# Mutational analysis of a nanobody designed against a bacterial phosphopantetheine-binding protein

Target, a bacterial phosphopantetheine-binding protein: PSGKVDRRALPAPEGDAYGAREYEAPVGKVEQPLAEIWAELLGVERVGRGDDFFALGGHSLLAVQMISRVRQAMDVELALAAVFEAPVLSALADRILDLRLARFDPATLARLAQRFREPGAETAPALEGAG

Starting nanobody, numbered sequentially along the chain: QVQLQESGGGLVQAGGSLRLSCAKSGRISGIAIMGWFRQAPGKEREFVAAIFLFNGVPNYADSVKGRFTILRDKGMNTAYLQMNSLEPEDTAVYYCAAERVDFDSPTTKRFWGQGTQVTVSS

Predicted complex (target, then binder):
Amino acid sequence: PSGKVDRRALPAPEGDAYGAREYEAPVGKVEQPLAEIWAELLGVERVGRGDDFFALGGHSLLAVQMISRVRQAMDVELALAAVFEAPVLSALADRILDLRLARFDPATLARLAQRFREPGAETAPALEGAG
Amino acid sequence: QVQLQESGGGLVQAGGSLRLSCAKSGRISGIAIMGWFRQAPGKEREFVAAIFLFNGVPNYADSVKGRFTILRDKGMNTAYLQMNSLEPEDTAVYYCAAERVDFDSPTTKRFWGQGTQVTVSS
Repeated sequence: PSGKVDRRALPAPEGDAYGAREYEAPVGKVEQPLAEIWAELLGVERVGRGDDFFALGGHSLLAVQMISRVRQAMDVELALAAVFEAPVLSALADRILDLRLARFDPATLARLAQRFREPGAETAPALEGAG
Repeated sequence: QVQLQESGGGLVQAGGSLRLSCAKSGRISGIAIMGWFRQAPGKEREFVAAIFLFNGVPNYADSVKGRFTILRDKGMNTAYLQMNSLEPEDTAVYYCAAERVDFDSPTTKRFWGQGTQVTVSS
């Protein structure tokens, strides 16, 4: 080796270890409040949908606090394992959605399925106008 | 930014089989349901099959029950439509659709693929 301290191994990337990728705003009613919880707990200005909880400075103690905040805000009990398995904001939000959907009664799920069957239902498809 | 990528269409003889795939990009969040619709020339787009991503429960149009099977993979990024015993009447452009559910609202948002042609020759 060169005989000197490897400064490239010591410092985090310039002050913004998390800013190498483009920011993408949180989407929808689960990602938005989840991002707010992360920003508060992690001490960062904003959290994008592609950000990783641990890459932003999260660790297991903060993950436990995050789980508590999600329970309070969204009435959902996340397992700690889920945070480690799906640490990206959008992926964890999908886990939260699944837990909330699993609590709906069968009639509500049937209504959601029935609405999906309608080809022209209310939504604005991303490829509208193709023809 | 939403990207649904379909594959697997083509030309097949009556009685044959095809498998369609639809992968959502990692940039879609909150997708509760994925499925397929189809549109034959001169007809309106019609429902074919759907599947809830969280539990894998499928739903089918009557015209395809017993012949088509919708599946999802374990990662929930891809839905498949296995089409068996194809008939000329199944000829259509098949569109993948994905629906995001806003948790505290009755509204949903649907995303569509570009479509893939399936042609069943007699």

All structures and binding outcomes were computed from models of the complex, not measured.

## 1. I33V+R110K

The I33V+R110K variant of the binder was predicted to keep its affinity. In CDR1, I33 had touched target L112 and F116, whereas valine reached only F116. In CDR3, R110 had lain against F116 and hydrogen-bonded to the target backbone at R115, F116 and E118; lysine kept only the last two bonds. A new contact between binder W112 and target P119 may have offset these losses. The starting design remained the parent.

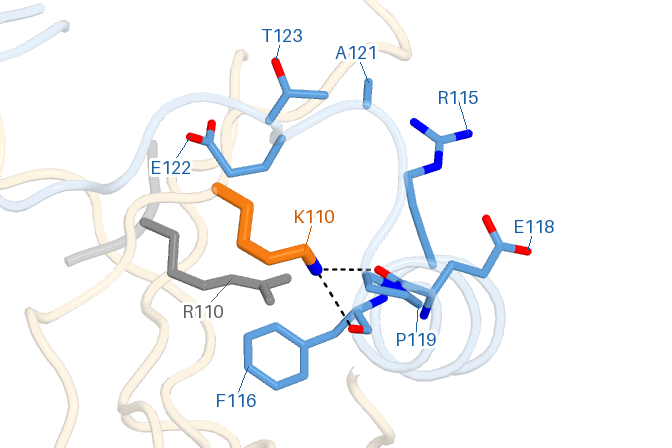
R110K near target R115, F116 and E118, with the old side chain in gray, the new one in orange and target residues in blue. Dashes in these pictures mark polar contacts in a single prediction; the description keeps to bonds found in a majority of the models.

## 2. A50F

For A50F, the predicted verdict was an equivalent binder. This CDR2 alanine already touched target F116, and phenylalanine extended the contact to A113 and R117. The site evidently had room for a ring, but the added bulk brought no clear benefit and was not retained.

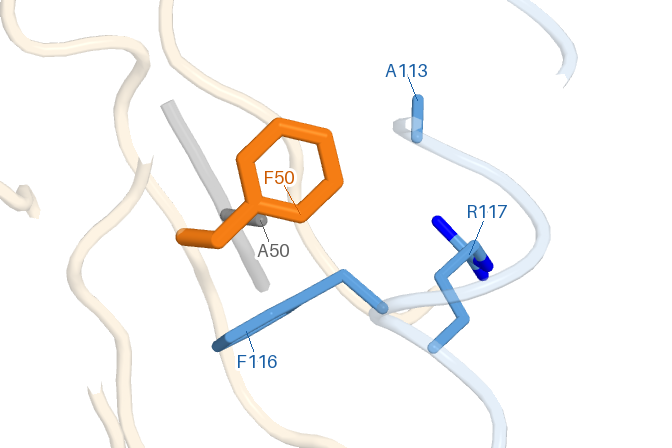
A50F beside target A113, F116 and R117.

## 3. I31M

The modeled complex suggested that I31M did not change binding relative to the parent. In CDR1, isoleucine had only grazed target D94 and L97, and methionine grazed L97 alone, consistent with a peripheral position. Binder K74 gained a salt bridge to target D98, but the parent stayed the same.

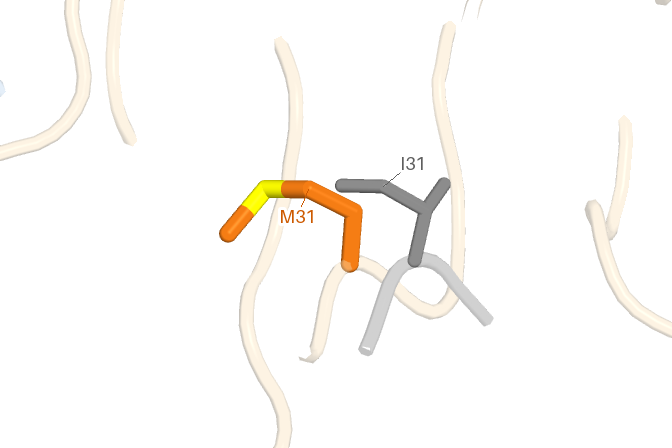
I31M, with no target residue close enough to be drawn.

## 4. T108L

With T108L, the binder was expected to grip the target about as well as before. The CDR3 threonine had brushed target R115, and leucine rested against it more fully. Although an arginine's aliphatic stem can accommodate a hydrophobic neighbor, this contact apparently added little, and threonine was kept.

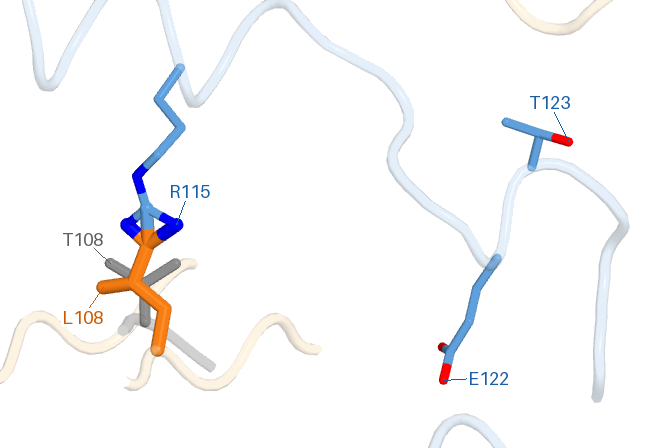
T108L near target R115, E122 and T123.

## 5. F103A

When F103A was introduced into the parent, predicted binding was essentially unchanged. The CDR3 ring had contacted target L97, R100 and F104, while alanine touched only R100. The contacts did not explain why such a truncation was tolerated in this pose. The parent retained F103.

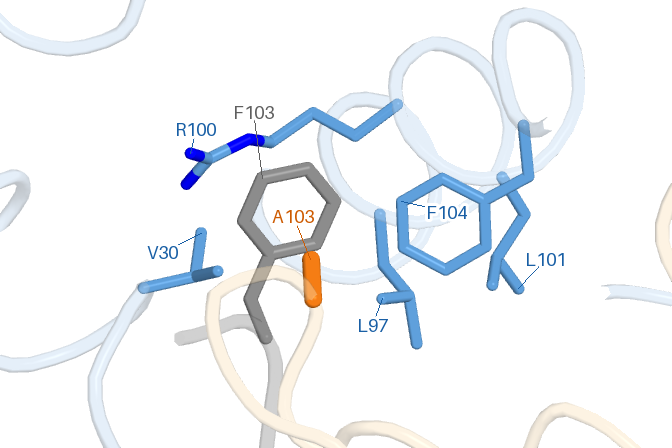
F103A among target V30, L97, R100, L101 and F104.

## 6. G30R+F111W

The G30R+F111W variant lost predicted affinity. In CDR1, G30 had made a backbone hydrogen bond to target D94; arginine instead lay against D94 and L97 and formed salt bridges with D94 and D98. In CDR3, F111 had lacked a stable contact, and tryptophan only skimmed target A126 and E128. The pose shifted, and binder R110 lost its bond to the target backbone at R115. That rearrangement may have outweighed the favorable charge pairing, but neither mutation was isolated. Both were discarded.

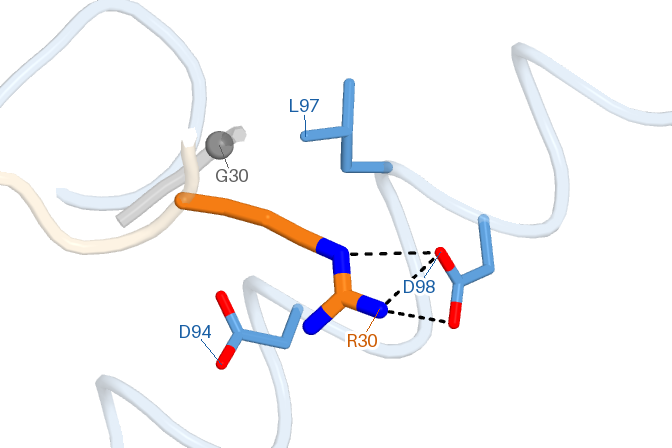
G30R beside target D94, L97 and D98.

## 7. G35A+D102N

For G35A+D102N, the predicted verdict was a severely impaired binder. In the parent, G35 of CDR1 lay just within reach of target F116, and D102 of CDR3 rested against target K29. The variant could not be placed reliably on the target, leaving no new contacts to interpret. An added methyl group may have crowded F116, or removing the charge beside K29 may have been costly. Neither mutation was kept.

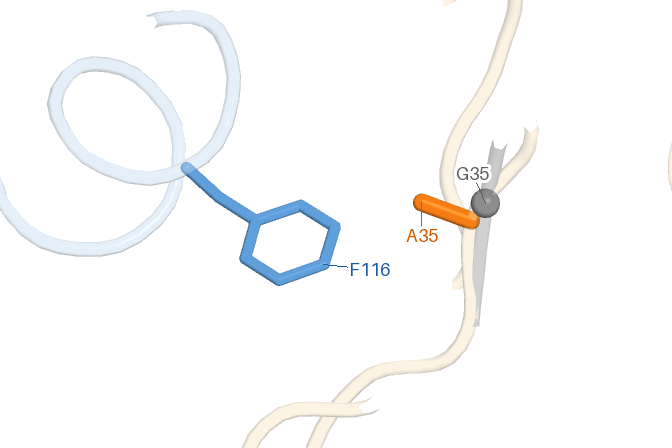
G35A near target F116.

## 8. G26T

The modeled complex suggested that G26T tightened binding. The CDR1 glycine had made only glancing contact with target R49 and S90, whereas T26 formed a backbone hydrogen bond to R49. Because the bond came from the main chain, threonine may have helped by restricting a flexible loop. This variant became the parent.

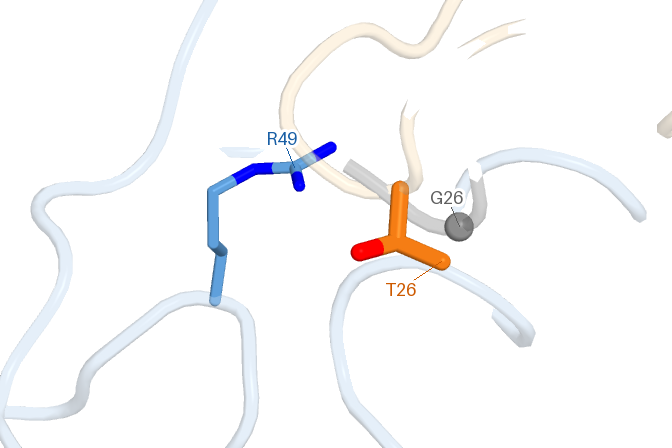
G26T beside target R49.

## 9. S105G+P106D

With S105G+P106D, the binder was predicted to grip the target better. In CDR3, S105 had made no lasting contact, and P106 had formed a backbone hydrogen bond to target R115. Both replacements engaged target R111, G105 through its backbone and D106 through a salt bridge. Glycine's flexibility may have let the loop present the carboxylate, although the two contributions were not separated.

The pose also shifted. Binder V101 gained contacts with target F104 and L112, and binder S29 with target D94. Meanwhile, binder R27, S29 and G30 lost polar bonds to target E24, E31 and D94, respectively. Both mutations were carried forward.

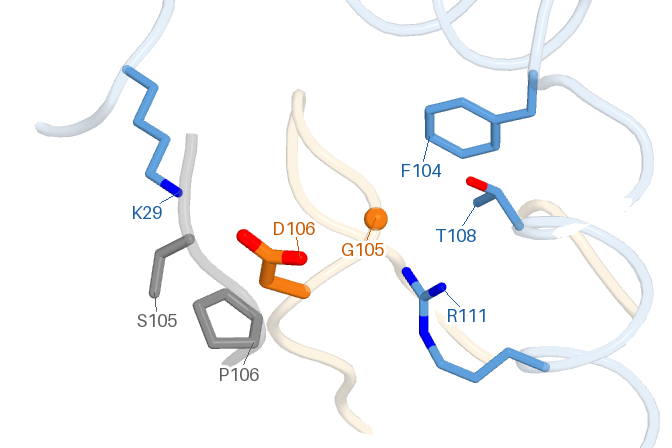
S105G+P106D near target K29, F104, T108 and R111.

## 10. V101Y+D102I

When V101Y+D102I was introduced, predicted binding was weakened. In CDR3, V101 had nestled against target L101, F104 and L112, but tyrosine touched only the last two. D102 had formed a salt bridge with target K29, while isoleucine found no steady partner. As the pose moved, binder F103 left target M74 and V76, and binder S29 left target D94. New salt bridges from binder K24 and R27 to target D94 and E24 apparently could not compensate. Either the bulk or the lost charge could have been responsible, and the parent was retained.

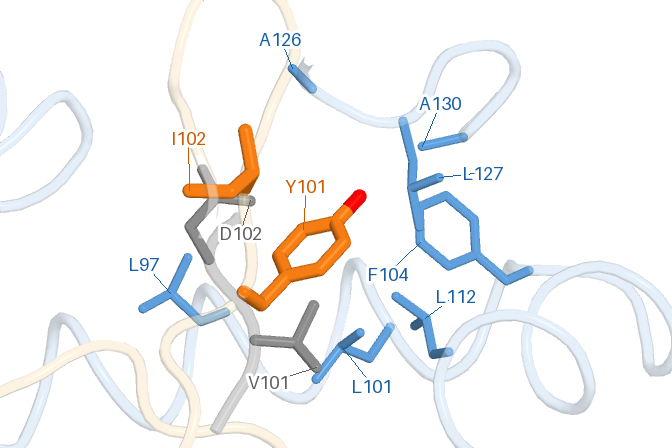
V101Y+D102I near target L97, L101, F104 and L112.

## 11. I33T

The I33T variant kept its affinity in the model. Like valine earlier, threonine preserved the contact with target F116 but lost L112. Binder F103 and T108 also lost contacts with target L97 and R115, respectively. A smaller β-branched side chain therefore seemed sufficient here, even a polar one, but I33 stayed in the parent.

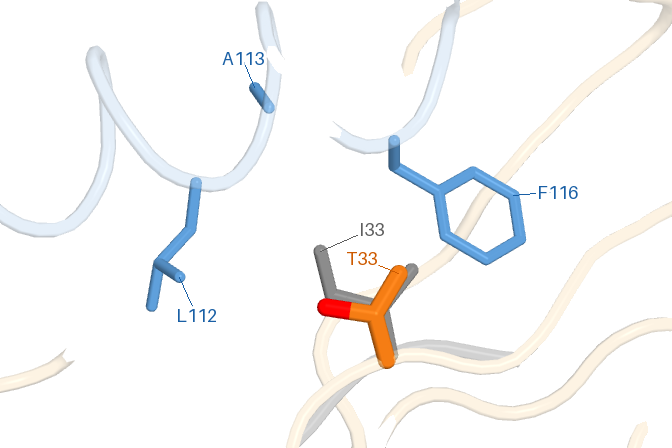
I33T beside target L112, A113 and F116.

## 12. I33W+D104V

For I33W+D104V, the predicted verdict was a much poorer binder. Tryptophan added target A113 to the L112 and F116 contacts of isoleucine. In CDR3, valine gave up the salt bridge from D104 to target K29 and only brushed target F104. Binder F52 also lost target L112, and binder D106 lost its salt bridge to target R111. Crowding by the indole, removal of the acid, or both may have unsettled the interface. The pair was discarded.

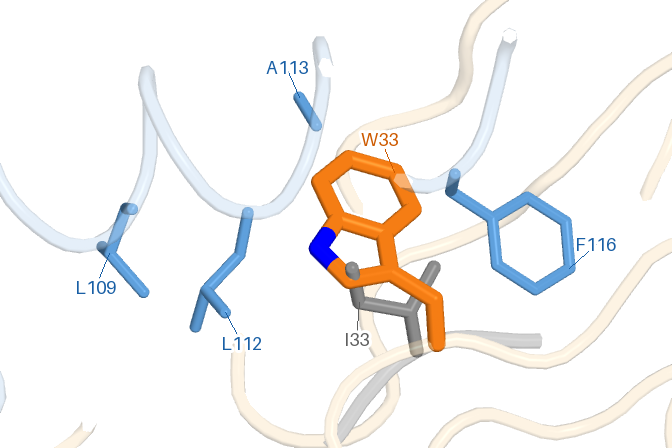
I33W among target L109, L112, A113 and F116.

## 13. S29T

The modeled complex suggested that S29T left binding unchanged. The CDR1 serine had rested against target D94, and threonine kept this contact while adding a hydrogen bond to it. Binder T108, however, lost contact with target R115. Either small hydroxyl residue appeared to suit the aspartate, and serine was kept.

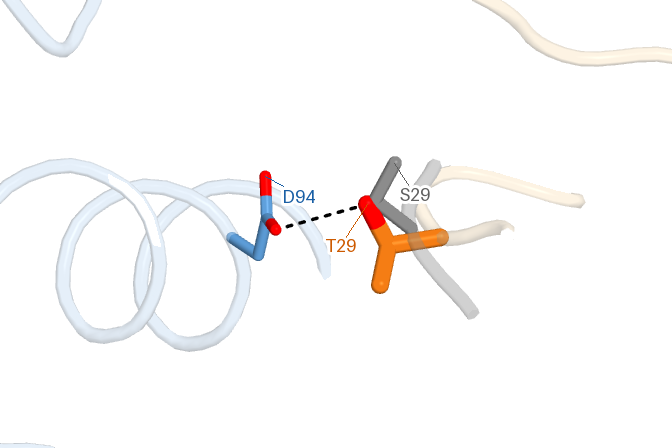
S29T beside target D94.

## 14. G30R+G105S

With G30R+G105S, the binder was expected to grip the target far worse. R30 preserved the backbone hydrogen bond that glycine now made to target D98 and added contact with L97. Restoring serine at 105 removed the bond to target R111. CDR3 contacts were also rearranged: V101 lost target L112, D102 lost its salt bridge to target K29, and F103 exchanged target V30 for L101 and F104. Binder D104 gained a bond to the backbone of K29. These changes were consistent with a need for glycine at 105, but G30R had also appeared in an earlier weakened variant and could not be excluded. Both glycines were retained.

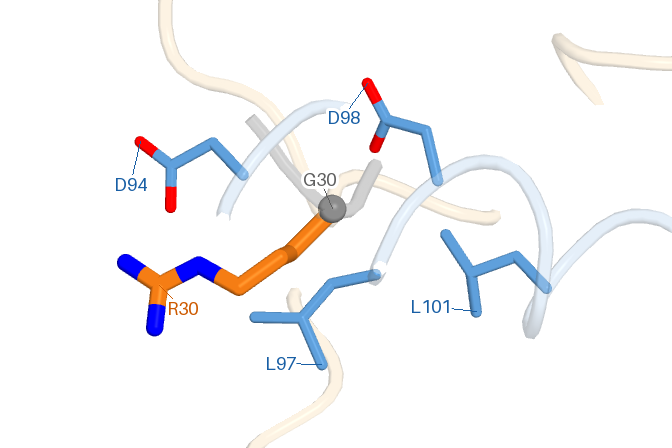
G30R near target D94, L97, D98 and L101.

## 15. F52Y

When F52Y was introduced, predicted binding improved. The CDR2 phenylalanine had contacted target L109, L112 and A113. Tyrosine kept only L109 but hydrogen-bonded to the backbone of target L101. Its hydroxyl probably supplied a polar anchor worth more than the lost nonpolar contacts. This variant became the parent.

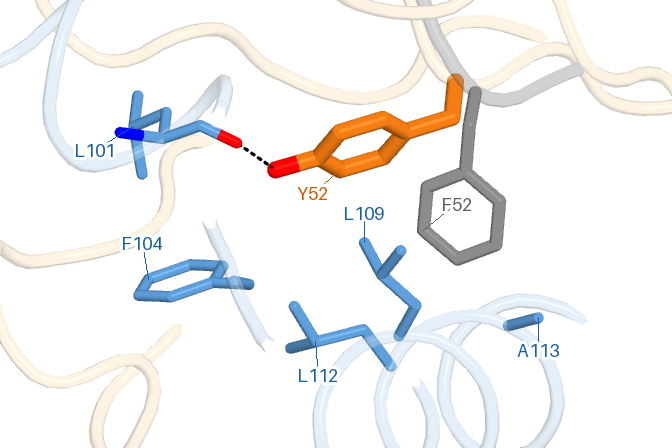
F52Y among target L101, F104, L109, L112 and A113.

## 16. R100E+T107S

The R100E+T107S variant gained predicted affinity. Neither arginine nor glutamate at binder position 100 contacted the target consistently. Nearby in CDR3, T107 had grazed target R115, and serine settled against it, while binder T108 lost its contact and hydrogen bond with that residue. Binder A32 and D102 gained contacts with target L101 and K29, respectively. A more acidic loop may have suited the basic target residues around it, but neither mutation was tested alone. Both were kept.

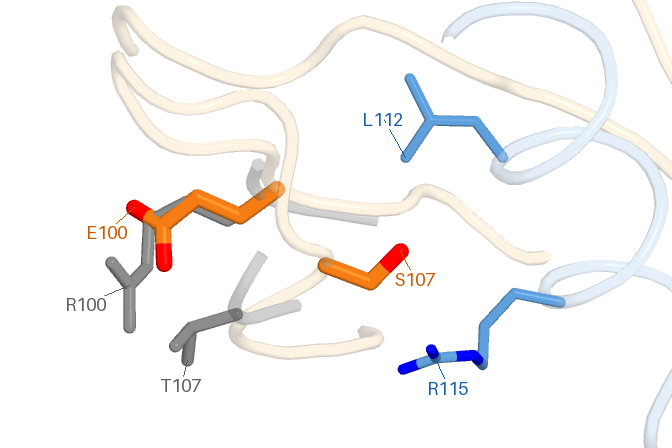
R100E+T107S near target L112 and R115.

## Final design and requirements of the target

The best design carried G26T+F52Y+R100E+S105G+P106D+T107S. Its interface was modeled with confidence, and it was predicted to bind far better than the starting nanobody, although the bond from T26 to target R49 was no longer evident.

Final sequence: QVQLQESGGGLVQAGGSLRLSCAKSTRISGIAIMGWFRQAPGKEREFVAAIYLFNGVPNYADSVKGRFTILRDKGMNTAYLQMNSLEPEDTAVYYCAAEEVDFDGDSTKRFWGQGTQVTVSS

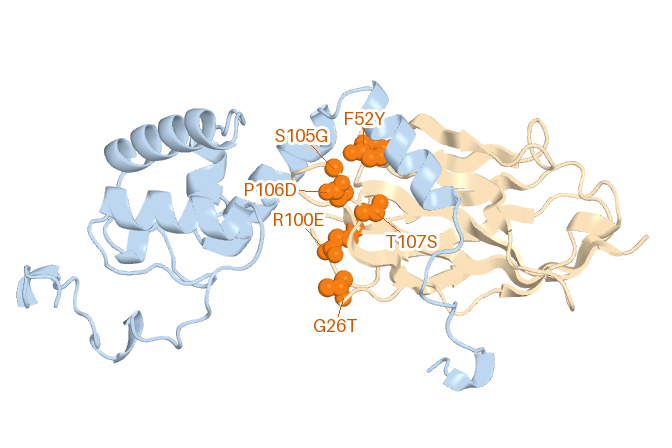
The final complex, with the target in pale blue, the binder in pale orange and side chains differing from the start as orange spheres.

The predictions favored a largely hydrophobic surface around target F116, supplied by binder I33, F37, F47, A50 and A97, with E99 and R110 alongside. Binder N59 and Y60 hydrogen-bonded to target R117, and R110 to the neighboring target backbone. Around target L101, the preferred design placed A32, F54 and V101, together with Y52, whose hydroxyl could reach the main chain. Binder F103 lay against target V30, M74, V76, L97 and R100, although it had been dispensable in the starting pose.

The predictions also favored acidic CDR3 side chains opposite the target's basic residues: D102 and D104 at K29, and D106 at R111, with glycine at 105 and serine at 107. Extra bulk at binder positions 50 and 108 offered no clear gain. The changes to avoid, each tested only in a pair, were removal of the acids at 102 or 104, large aromatics at 33 or 101, tryptophan at 111, and replacement of the glycines at 30, 35 or 105.